# Reading a nanobody interface on a bacterial dehydratase

The target is a protein from Erwiniaceae annotated as a 3-hydroxymyristoyl/3-hydroxydecanoyl-(acyl carrier protein) dehydratase.

Target sequence: MPGLSEELSHFVVSPPQLICHEGEPDNMRCCFIFTADFSGFHGHFPGNPVLPGIVQIMLARYTAAAGKRARLIGVRRCKFLHSIKPGDTVSVDVKPGRHTGEYQAAIACNHIPCTRIVFELEHTGAWQ

The binder is a 120-residue nanobody (VHH).

Starting design: QVQLQESGGGLVQPGGSLRLSCAASGSVGSIFFMGWYRQDPGKGRELVALIVDNGKTIYAGSVKGRFTISRDNAKNTVYLEMSSLKPEDTAVYYCNAVLDTGTGRYVHFWGQGTQVTVSS

This is the structural model for those sequences.
């Protein structure tokens, strides 16, 4: 059944795309913009919508999966630096972590660092 | 460097229609998406609708089914067709263009704003 994950795809303005820079590890990048009616803001908070941390983890998973199925095994670290609000241009950059299946996500709002996540996915395979 | 020129605002009765236009000039080839925000005095800007260079559109729930955003690539112009207008649609409407200046870096350009007033 479609749920919040399917609703996320409605707000994607740039789908997951592999970004290659000389001298740097490849990263996967996705860009989102949410309207205030996005269900991910539900109850968080009346009159002051702020994107919850669990939804931000879902953005990181969505980006790392790059159109494939990927089950979240766990979140090792999550650091919230700045709130994400409706209408913000949200960029999500994910790169491989230290171990197979581990990823590091950096989420920025209008180029301001907002969140850093270290998490693990099952069976993502190599990005192509 | 992008300049945005808005037009089409005005006074309209509830249930009426308006069409807003936003013409982009300058470095228009790098525009990633364009859209409309609206603002009541003393409040932040609310996203109304946007259109991505690949044609994807996103609408605020409050306007979905009543507003339509479209783009004329030959004129580098974005339109907002507003129908079934309600008093709560009253606001200053701002055109926004977002450029992808590099990987992960987005720059916003804004128009001057055009007033839409819906009242009986």
């Amino acid at each position: 059944m479609p749920g919040l994950s399917e609703e996320l795809s409605h707000f994607v303005v740039s789908p997951p795309q592999l970004i290659c820079h000389e001298g740097e590890p490849d990263n996967m990048r996705c860009c989102f913009i949410f309207t205030a009616d996005f269900s991910g803001f539900h109850g968080h908070f009346p009159g002051n919508p702020v994107l919850p941390g669990i939804v931000q983890i879902m953005l990181a998973r969505y980006t790392a999966a790059a159109g494939k199925r990927a089950r979240l095994i766990g979140v090792r670290r999550c650091k919230f630096l700045h709130s994400i609000k409706p209408g913000d241009t949200v960029s999500v950059d994910v790169k491989p972590g230290r171990h197979t299946g581990e990823y590091q996500a950096a989420i920025a709002c209008n180029h301001i660092p907002c969140t850093r996540i270290v998490f693990e996915l099952e069976h993502t395979g190599a990005w192509q | 460097q992008v300049q945005l020129q808005e037009s089409g605002g005005g006074l309209v009765q509830p249930g009426g229609s308006l069409r807003l236009s936003c013409a982009a000039s300058g470095s228009v080839g790098s525009i990633f998406f364009m859209g409309w925000y609206r603002q009541d005095p003393g409040k932040g800007r609310e996203l109304v609708a946007l259109i991505v260079d690949n044609g994807k559109t996103i609408y605020a729930g409050s306007v979905k089914g009543r507003f339509t955003i479209s783009r004329d690539n030959a004129k580098n112009t974005v339109y907002l067709e507003m129908s079934s207008l309600k008093p709560e649609d009253t606001a200053v409407y701002y055109c926004n263009a977002v450029l992808d200046t590099g990987t992960g870096r987005y720059v916003h350009f804004w128009g001057q704003g055009t007033q839409v007033t819906v009242s009986s």

On the target, the site takes in a short helical stretch (S9 to F11), the loop after it (V12 to S14), strand residues such as R29 and C31, and loops carrying I33, T35, D37, G87, T89, N110 and H111. The binder meets it with all three CDRs and part of the framework. Numbering is sequential along each chain, not by an antibody scheme.

All structures here are computed, and every effect on binding is judged from those models rather than measured. Each variant changes the current lead, initially the starting design, and is compared with it.

## 1. K56R + H108I

This pair is predicted to diminish binding sharply. In the lead, binder K56 in CDR2 hydrogen-bonds to the backbone of target S9, H10 and V12, while H108 in CDR3 bonds to target T89. Arginine keeps the charge but has a broader tip, and isoleucine has no side-chain hydrogen bonding. The variant cannot be placed reliably, so either change could be responsible.

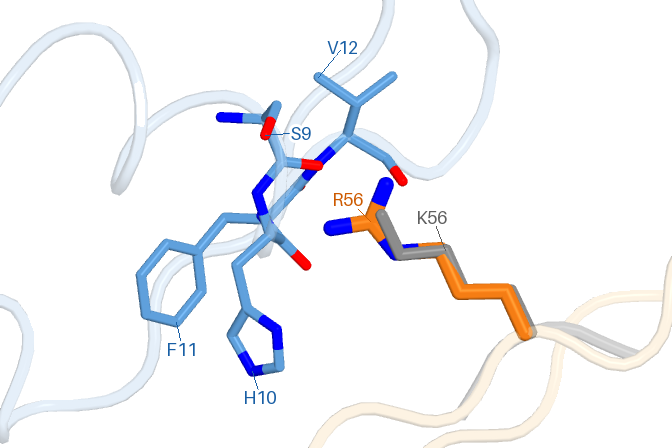
K56R laid onto the earlier design's pose near target S9 to V12, with the old side chain gray, the new one orange and target residues blue. Here and below, any dashes link polar atoms that lie close in one sampled model; the text counts only contacts that most of the models share.

## 2. F32H + V52D

Predicted binding falls steeply, and no trustworthy pose emerges. Binder F32 in CDR1 and V52 in CDR2 both rest against target V13 in the lead, with F32 also reaching S14. Burying an aspartate against valine would plausibly be costly, though this pair does not isolate that effect.

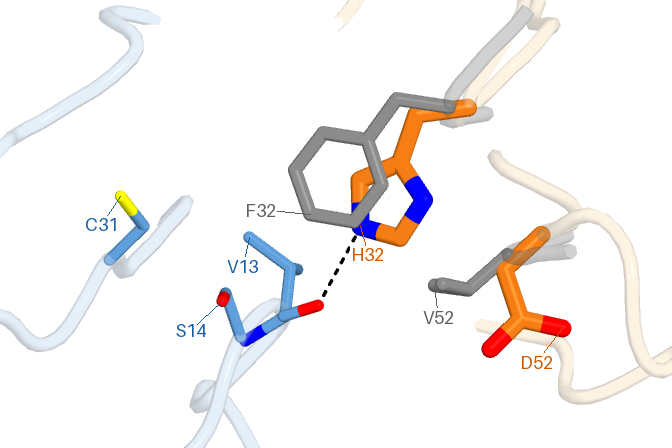
F32H + V52D beside target V13, S14 and C31.

## 3. F32H + L99V

These changes are predicted to leave binding about level. Binder H32 trades phenylalanine's packing for a hydrogen bond to the backbone of target V13. CDR3 position 99 has no lasting contact either way, and framework L47 leaves target T35. Histidine appears tolerable at 32, which casts suspicion on V52D in variant 2.

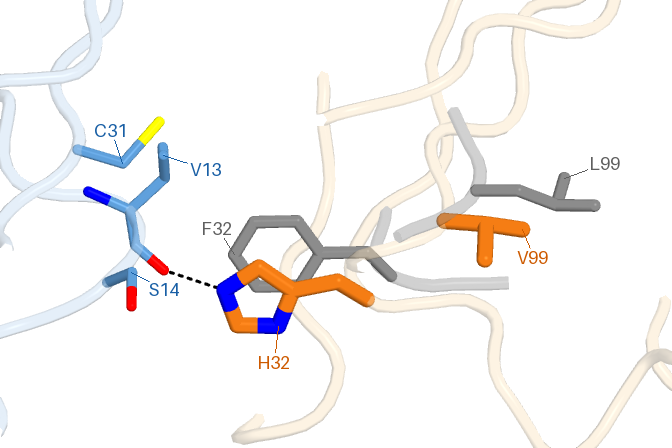
F32H + L99V, with target V13, S14 and C31.

## 4. F32Y + I58L

The models predict a large loss of binding, with no dependable placement. Binder I58 in CDR2 lies against target F11 in the lead. Leucine is equally hydrophobic but branches differently, while tyrosine adds a hydroxyl to the ring near target V13 and S14. Either might disturb a close fit.

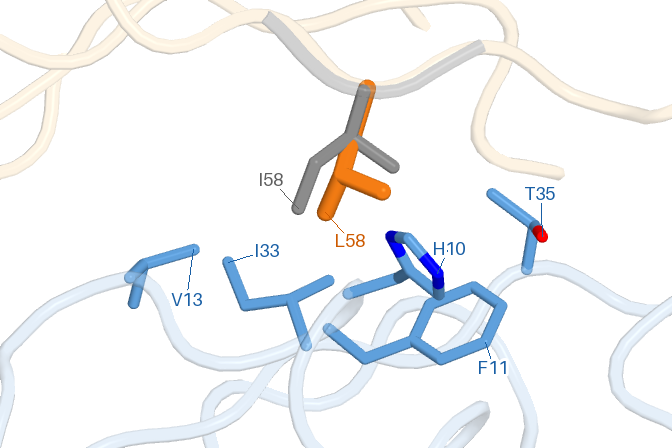
I58L among target H10, F11, V13, I33 and T35.

## 5. F32H + R105P

This combination is predicted to boost binding. Binder H32 rests on target S14, and P105 in CDR3 keeps arginine's contact with target H111. The backbone of binder G104 gains a hydrogen bond to target R29. Binder F33 now reaches target V13, and L47 shifts from target T35 to G87.

Proline restricts the backbone and may hold CDR3 in a useful shape. The neutral variant 3 also carried F32H, hinting that proline matters more, though it is not tested alone. This variant becomes the current lead.

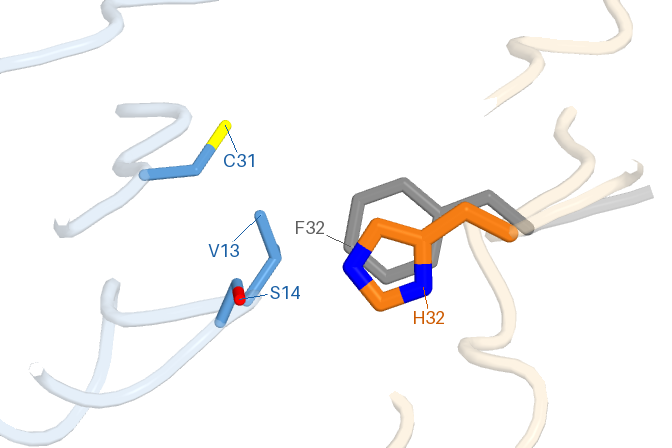
F32H near target V13, S14 and C31.

## 6. G29S + V107I

Predicted binding is essentially unchanged. Binder position 29 in CDR1 stays clear of the target. V107 in CDR3 only grazes target H111, and isoleucine makes no persistent contact, so little is gained or lost.

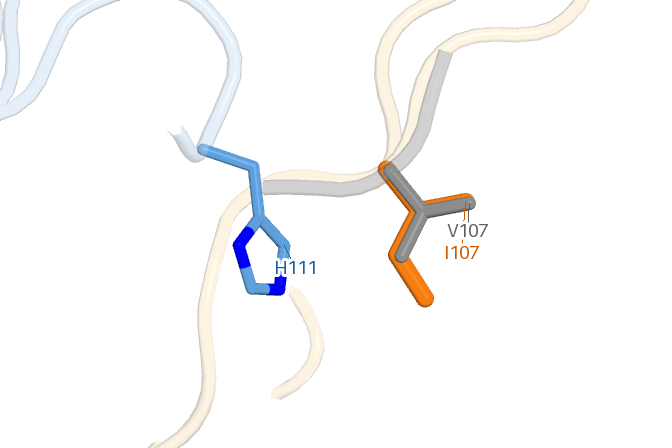
V107I and target H111.

## 7. G29S + S30G

Swapping these residues is predicted neither to boost nor to diminish binding. Neither CDR1 position engages the target consistently, before or after, and the loop seems to accept glycine in either place.

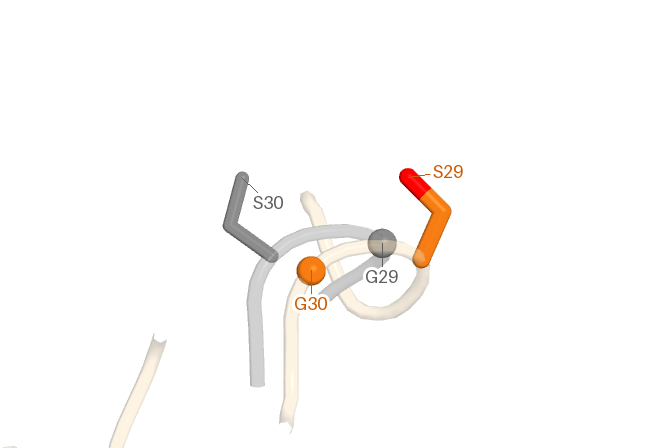
G29S + S30G, with no target residue close enough to draw.

## 8. F33H + V107I

Here the prediction is for little change in binding. In CDR1, binder H33 keeps phenylalanine's contact with target I33 but gives up V13, which binder H32 picks up. H108 adds a hydrogen bond to target N110, and I107 just brushes target H111. The gains and losses appear to balance, and neither change is kept.

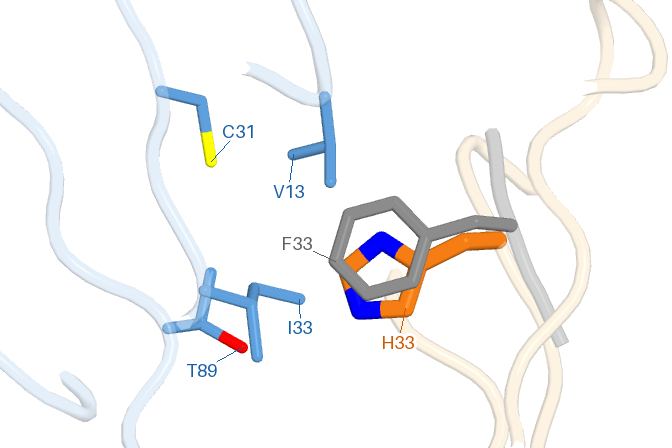
F33H with target V13, C31, I33 and T89.

## 9. F33H + D100Y

Together, these changes are predicted to boost binding. Binder D100 in CDR3 has no regular partner, whereas Y100 hydrogen-bonds to target R29. Aspartate might seem the natural match for arginine, but tyrosine reaches farther. As in variant 8, binder H33 holds target I33, H32 meets V13 and H108 bonds to N110. H32 also leaves target S14.

Since those shared contacts brought no gain in variant 8, Y100 is the likelier source of the improvement. Both changes join F32H and R105P in the current lead.

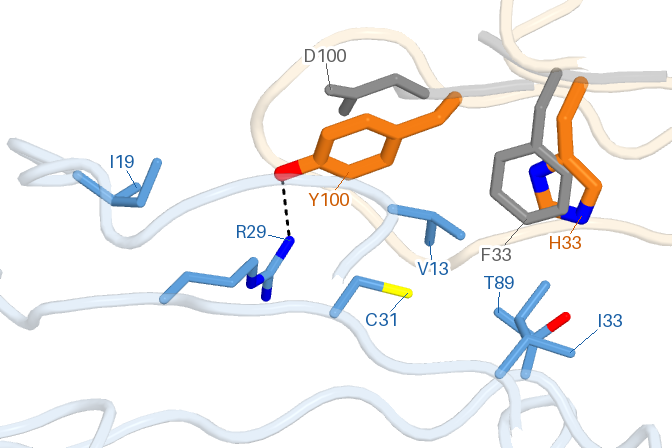
F33H + D100Y with target V13, I19, R29, C31, I33 and T89.

## 10. S30G + L99T

Binding is predicted to hold steady. Neither binder position has a stable target contact, which probably explains why a more polar residue at 99 is tolerated. Neighboring Y100 adds packing against target R29, without a clear benefit.

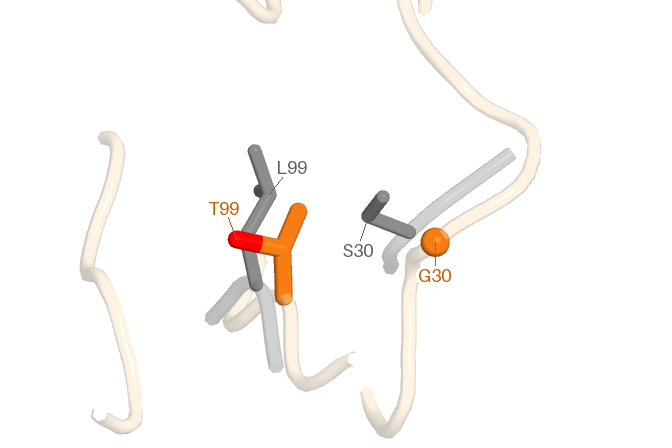
S30G + L99T, with no target residue within drawing range.

## 11. T103L + H108K

This CDR3 pair is predicted to diminish binding severely, and its pose is unresolved. In the lead, binder T103 bonds to target R29 through its backbone, which leucine could in principle do too. H108 bonds to target T89 and N110 and lies against the latter. A long, charged lysine may be a poor substitute for that compact ring, but the two effects cannot be separated.

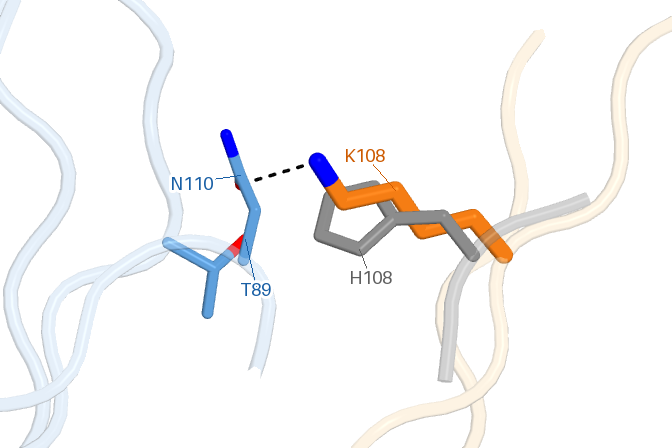
H108K near target T89 and N110.

## 12. G29S + V107I

On the current lead, this pair again makes no appreciable difference to predicted binding. Binder S29 remains out of contact, while I107 now lies against target H111 and T103 reaches target I19. Extra contacts do not necessarily make a better design.

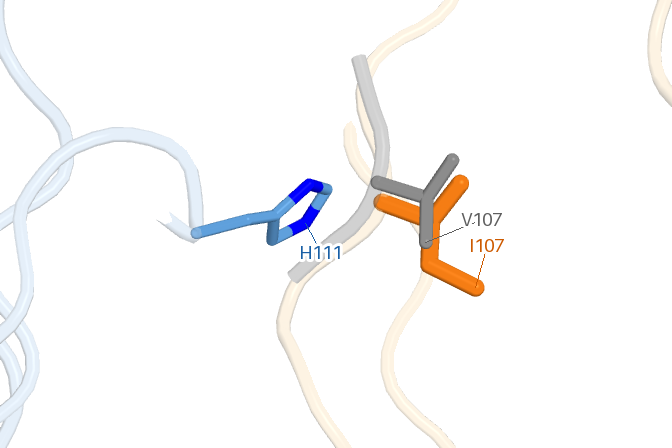
V107I beside target H111.

## 13. Y59P + Y106F

A large drop in binding is predicted. Binder F106 in CDR3 keeps tyrosine's packing with target C31 and T89, loses S91, and gains a backbone hydrogen bond to H111. Binder H108 loses its bond to target N110, while K56 gains contact with H10.

Position 59 in CDR2 only skims target T35 with either residue. These modest shifts do not readily explain the size of the drop. Proline may strain the backbone next to binder I58, but that is an inference.

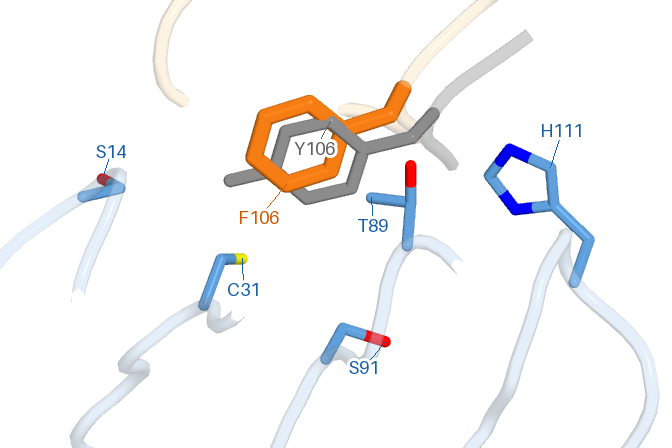
Y106F with target S14, C31, T89, S91 and H111.

## 14. H32L + H108L

Replacing both histidines is predicted to diminish binding greatly. Binder L32 moves from target V13 to S14 and C31. L108 still touches target N110 but cannot make the hydrogen bonds to it and T89. Binder Y100 also loses its bond to target R29, and Y106 leaves T89.

New packing by binder H33 on target V13 and T103 on I19 does not compensate. The lost polar contacts are a plausible cause, though L32 may contribute.

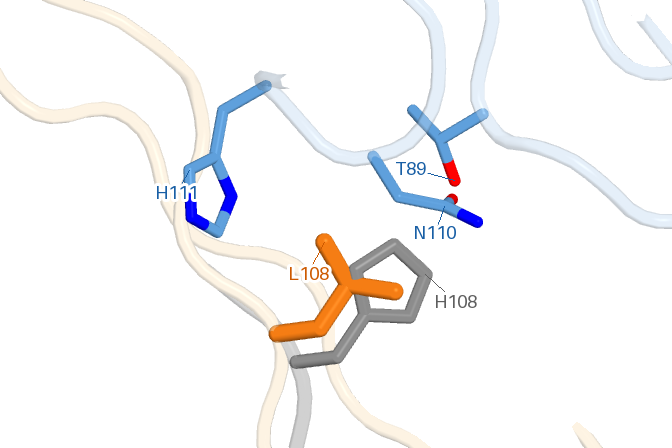
H108L next to target T89, N110 and H111.

## 15. K56R + Y106T

Predicted binding is far weaker, and the models settle on no convincing complex. Threonine is much smaller than binder Y106, which spans target C31, T89 and S91. K56R again alters the residue bonded to the backbone of target S9, H10 and V12. Both variants carrying it lose their pose, suggesting that lysine's compact tip suits this spot, although each has a second change.

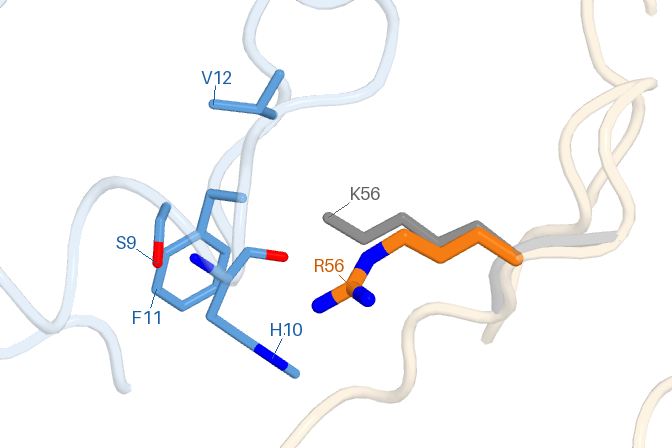
K56R laid onto the earlier design's pose beside target S9, H10, F11 and V12.

## 16. Y100K + G104T

These changes are predicted to diminish binding markedly. Both CDR3 positions lose their hydrogen bonds to target R29: K100 has no lasting contact, and T104 hardly meets the arginine. Binder Y106 leaves target S91, while H32 gains a bond to S14. Lysine may be repelled by R29, and a branched threonine may distort the loop.

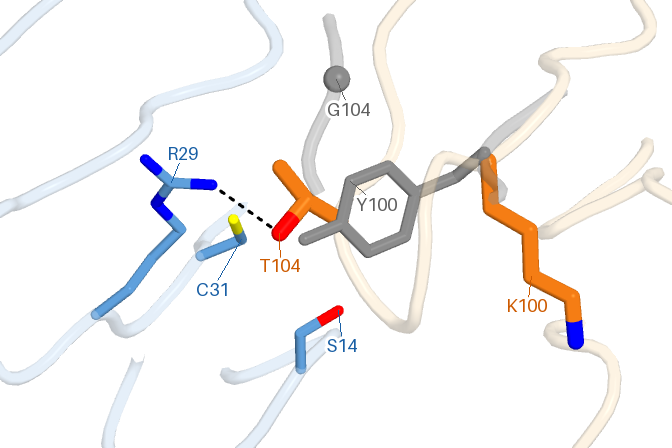
Y100K + G104T near target S14, R29 and C31, with the old binder laid onto the new pose.

## 17. G104L + Y106K

Binding is predicted to stay roughly where it is. Binder L104 replaces glycine's backbone bond to target R29 with packing, and K106 leaves target C31, T89 and S91 for H111. Binder H33 loses target I33, and framework Y37 loses G87.

In exchange, binder H32 bonds to target S14, K56 touches H10 and T103 touches I19. The interface seems to compensate by rearranging, so neither G104 nor Y106 is indispensable. The current lead stays.

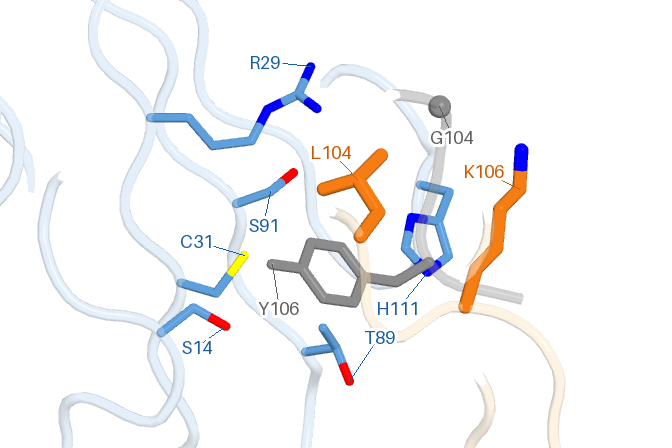
G104L + Y106K with target S14, R29, C31, T89, S91 and H111.

## 18. Y100L + H108V

This pair is predicted to diminish binding. Neither nonpolar replacement holds a target contact, so the bonds from binder Y100 to target R29 and from H108 to T89 and N110 disappear. Binder L47 gains target T35 and T103 gains I19, apparently too little to make up for them.

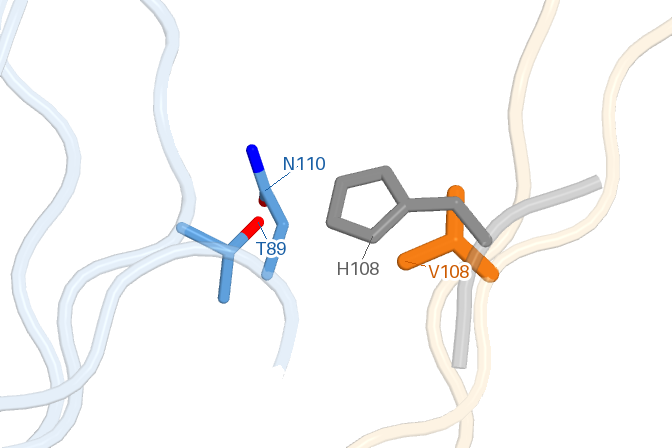
H108V near target T89 and N110.

## The resulting design

The best design is variant 9, carrying F32H + F33H + D100Y + R105P. It is predicted to bind far better than the start, with moderate confidence in the modelled interface.

Final design: QVQLQESGGGLVQPGGSLRLSCAASGSVGSIHHMGWYRQDPGKGRELVALIVDNGKTIYAGSVKGRFTISRDNAKNTVYLEMSSLKPEDTAVYYCNAVLYTGTGPYVHFWGQGTQVTVSS

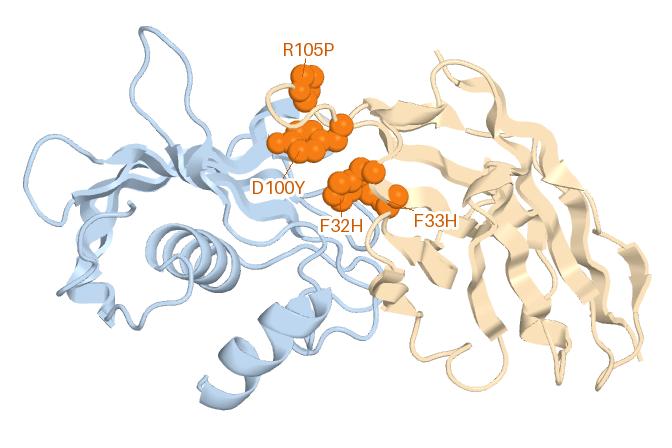
The whole final complex, with the target pale blue, the binder pale orange and side chains that differ from the start as orange spheres.

## What this target wants from a binder

The predictions favor hydrogen-bonding partners for the target's polar groups. Binder Y100 reaches target R29, supported by the backbone at 103 and 104. H108 serves target T89 and N110, and K56 meets the backbone of S9, H10 and V12. Every variant replacing Y100, H108 or K56 fares worse, though always alongside another change.

Around these anchors, the models favor keeping hydrophobic binder L50, V52 and I58 against target I33, V13 and F11, respectively. Histidines suffice at binder 32 and 33, and proline suits 105 beside target H111. The final design also keeps binder Y37 and L47 at target G87, and the backbone of G61 bonded to target D37.

Binder 29, 30, 99 and 107 tolerate the conservative or small replacements tried, but offer no predicted gain. Positions 104 and 106 can change together, yet fare badly in other pairings. The predictions argue against trading the polar anchors for aliphatic side chains or placing lysine at 100 or 108. More tentatively, they discourage aspartate at 52, proline at 59, and even the seemingly mild K56R and I58L.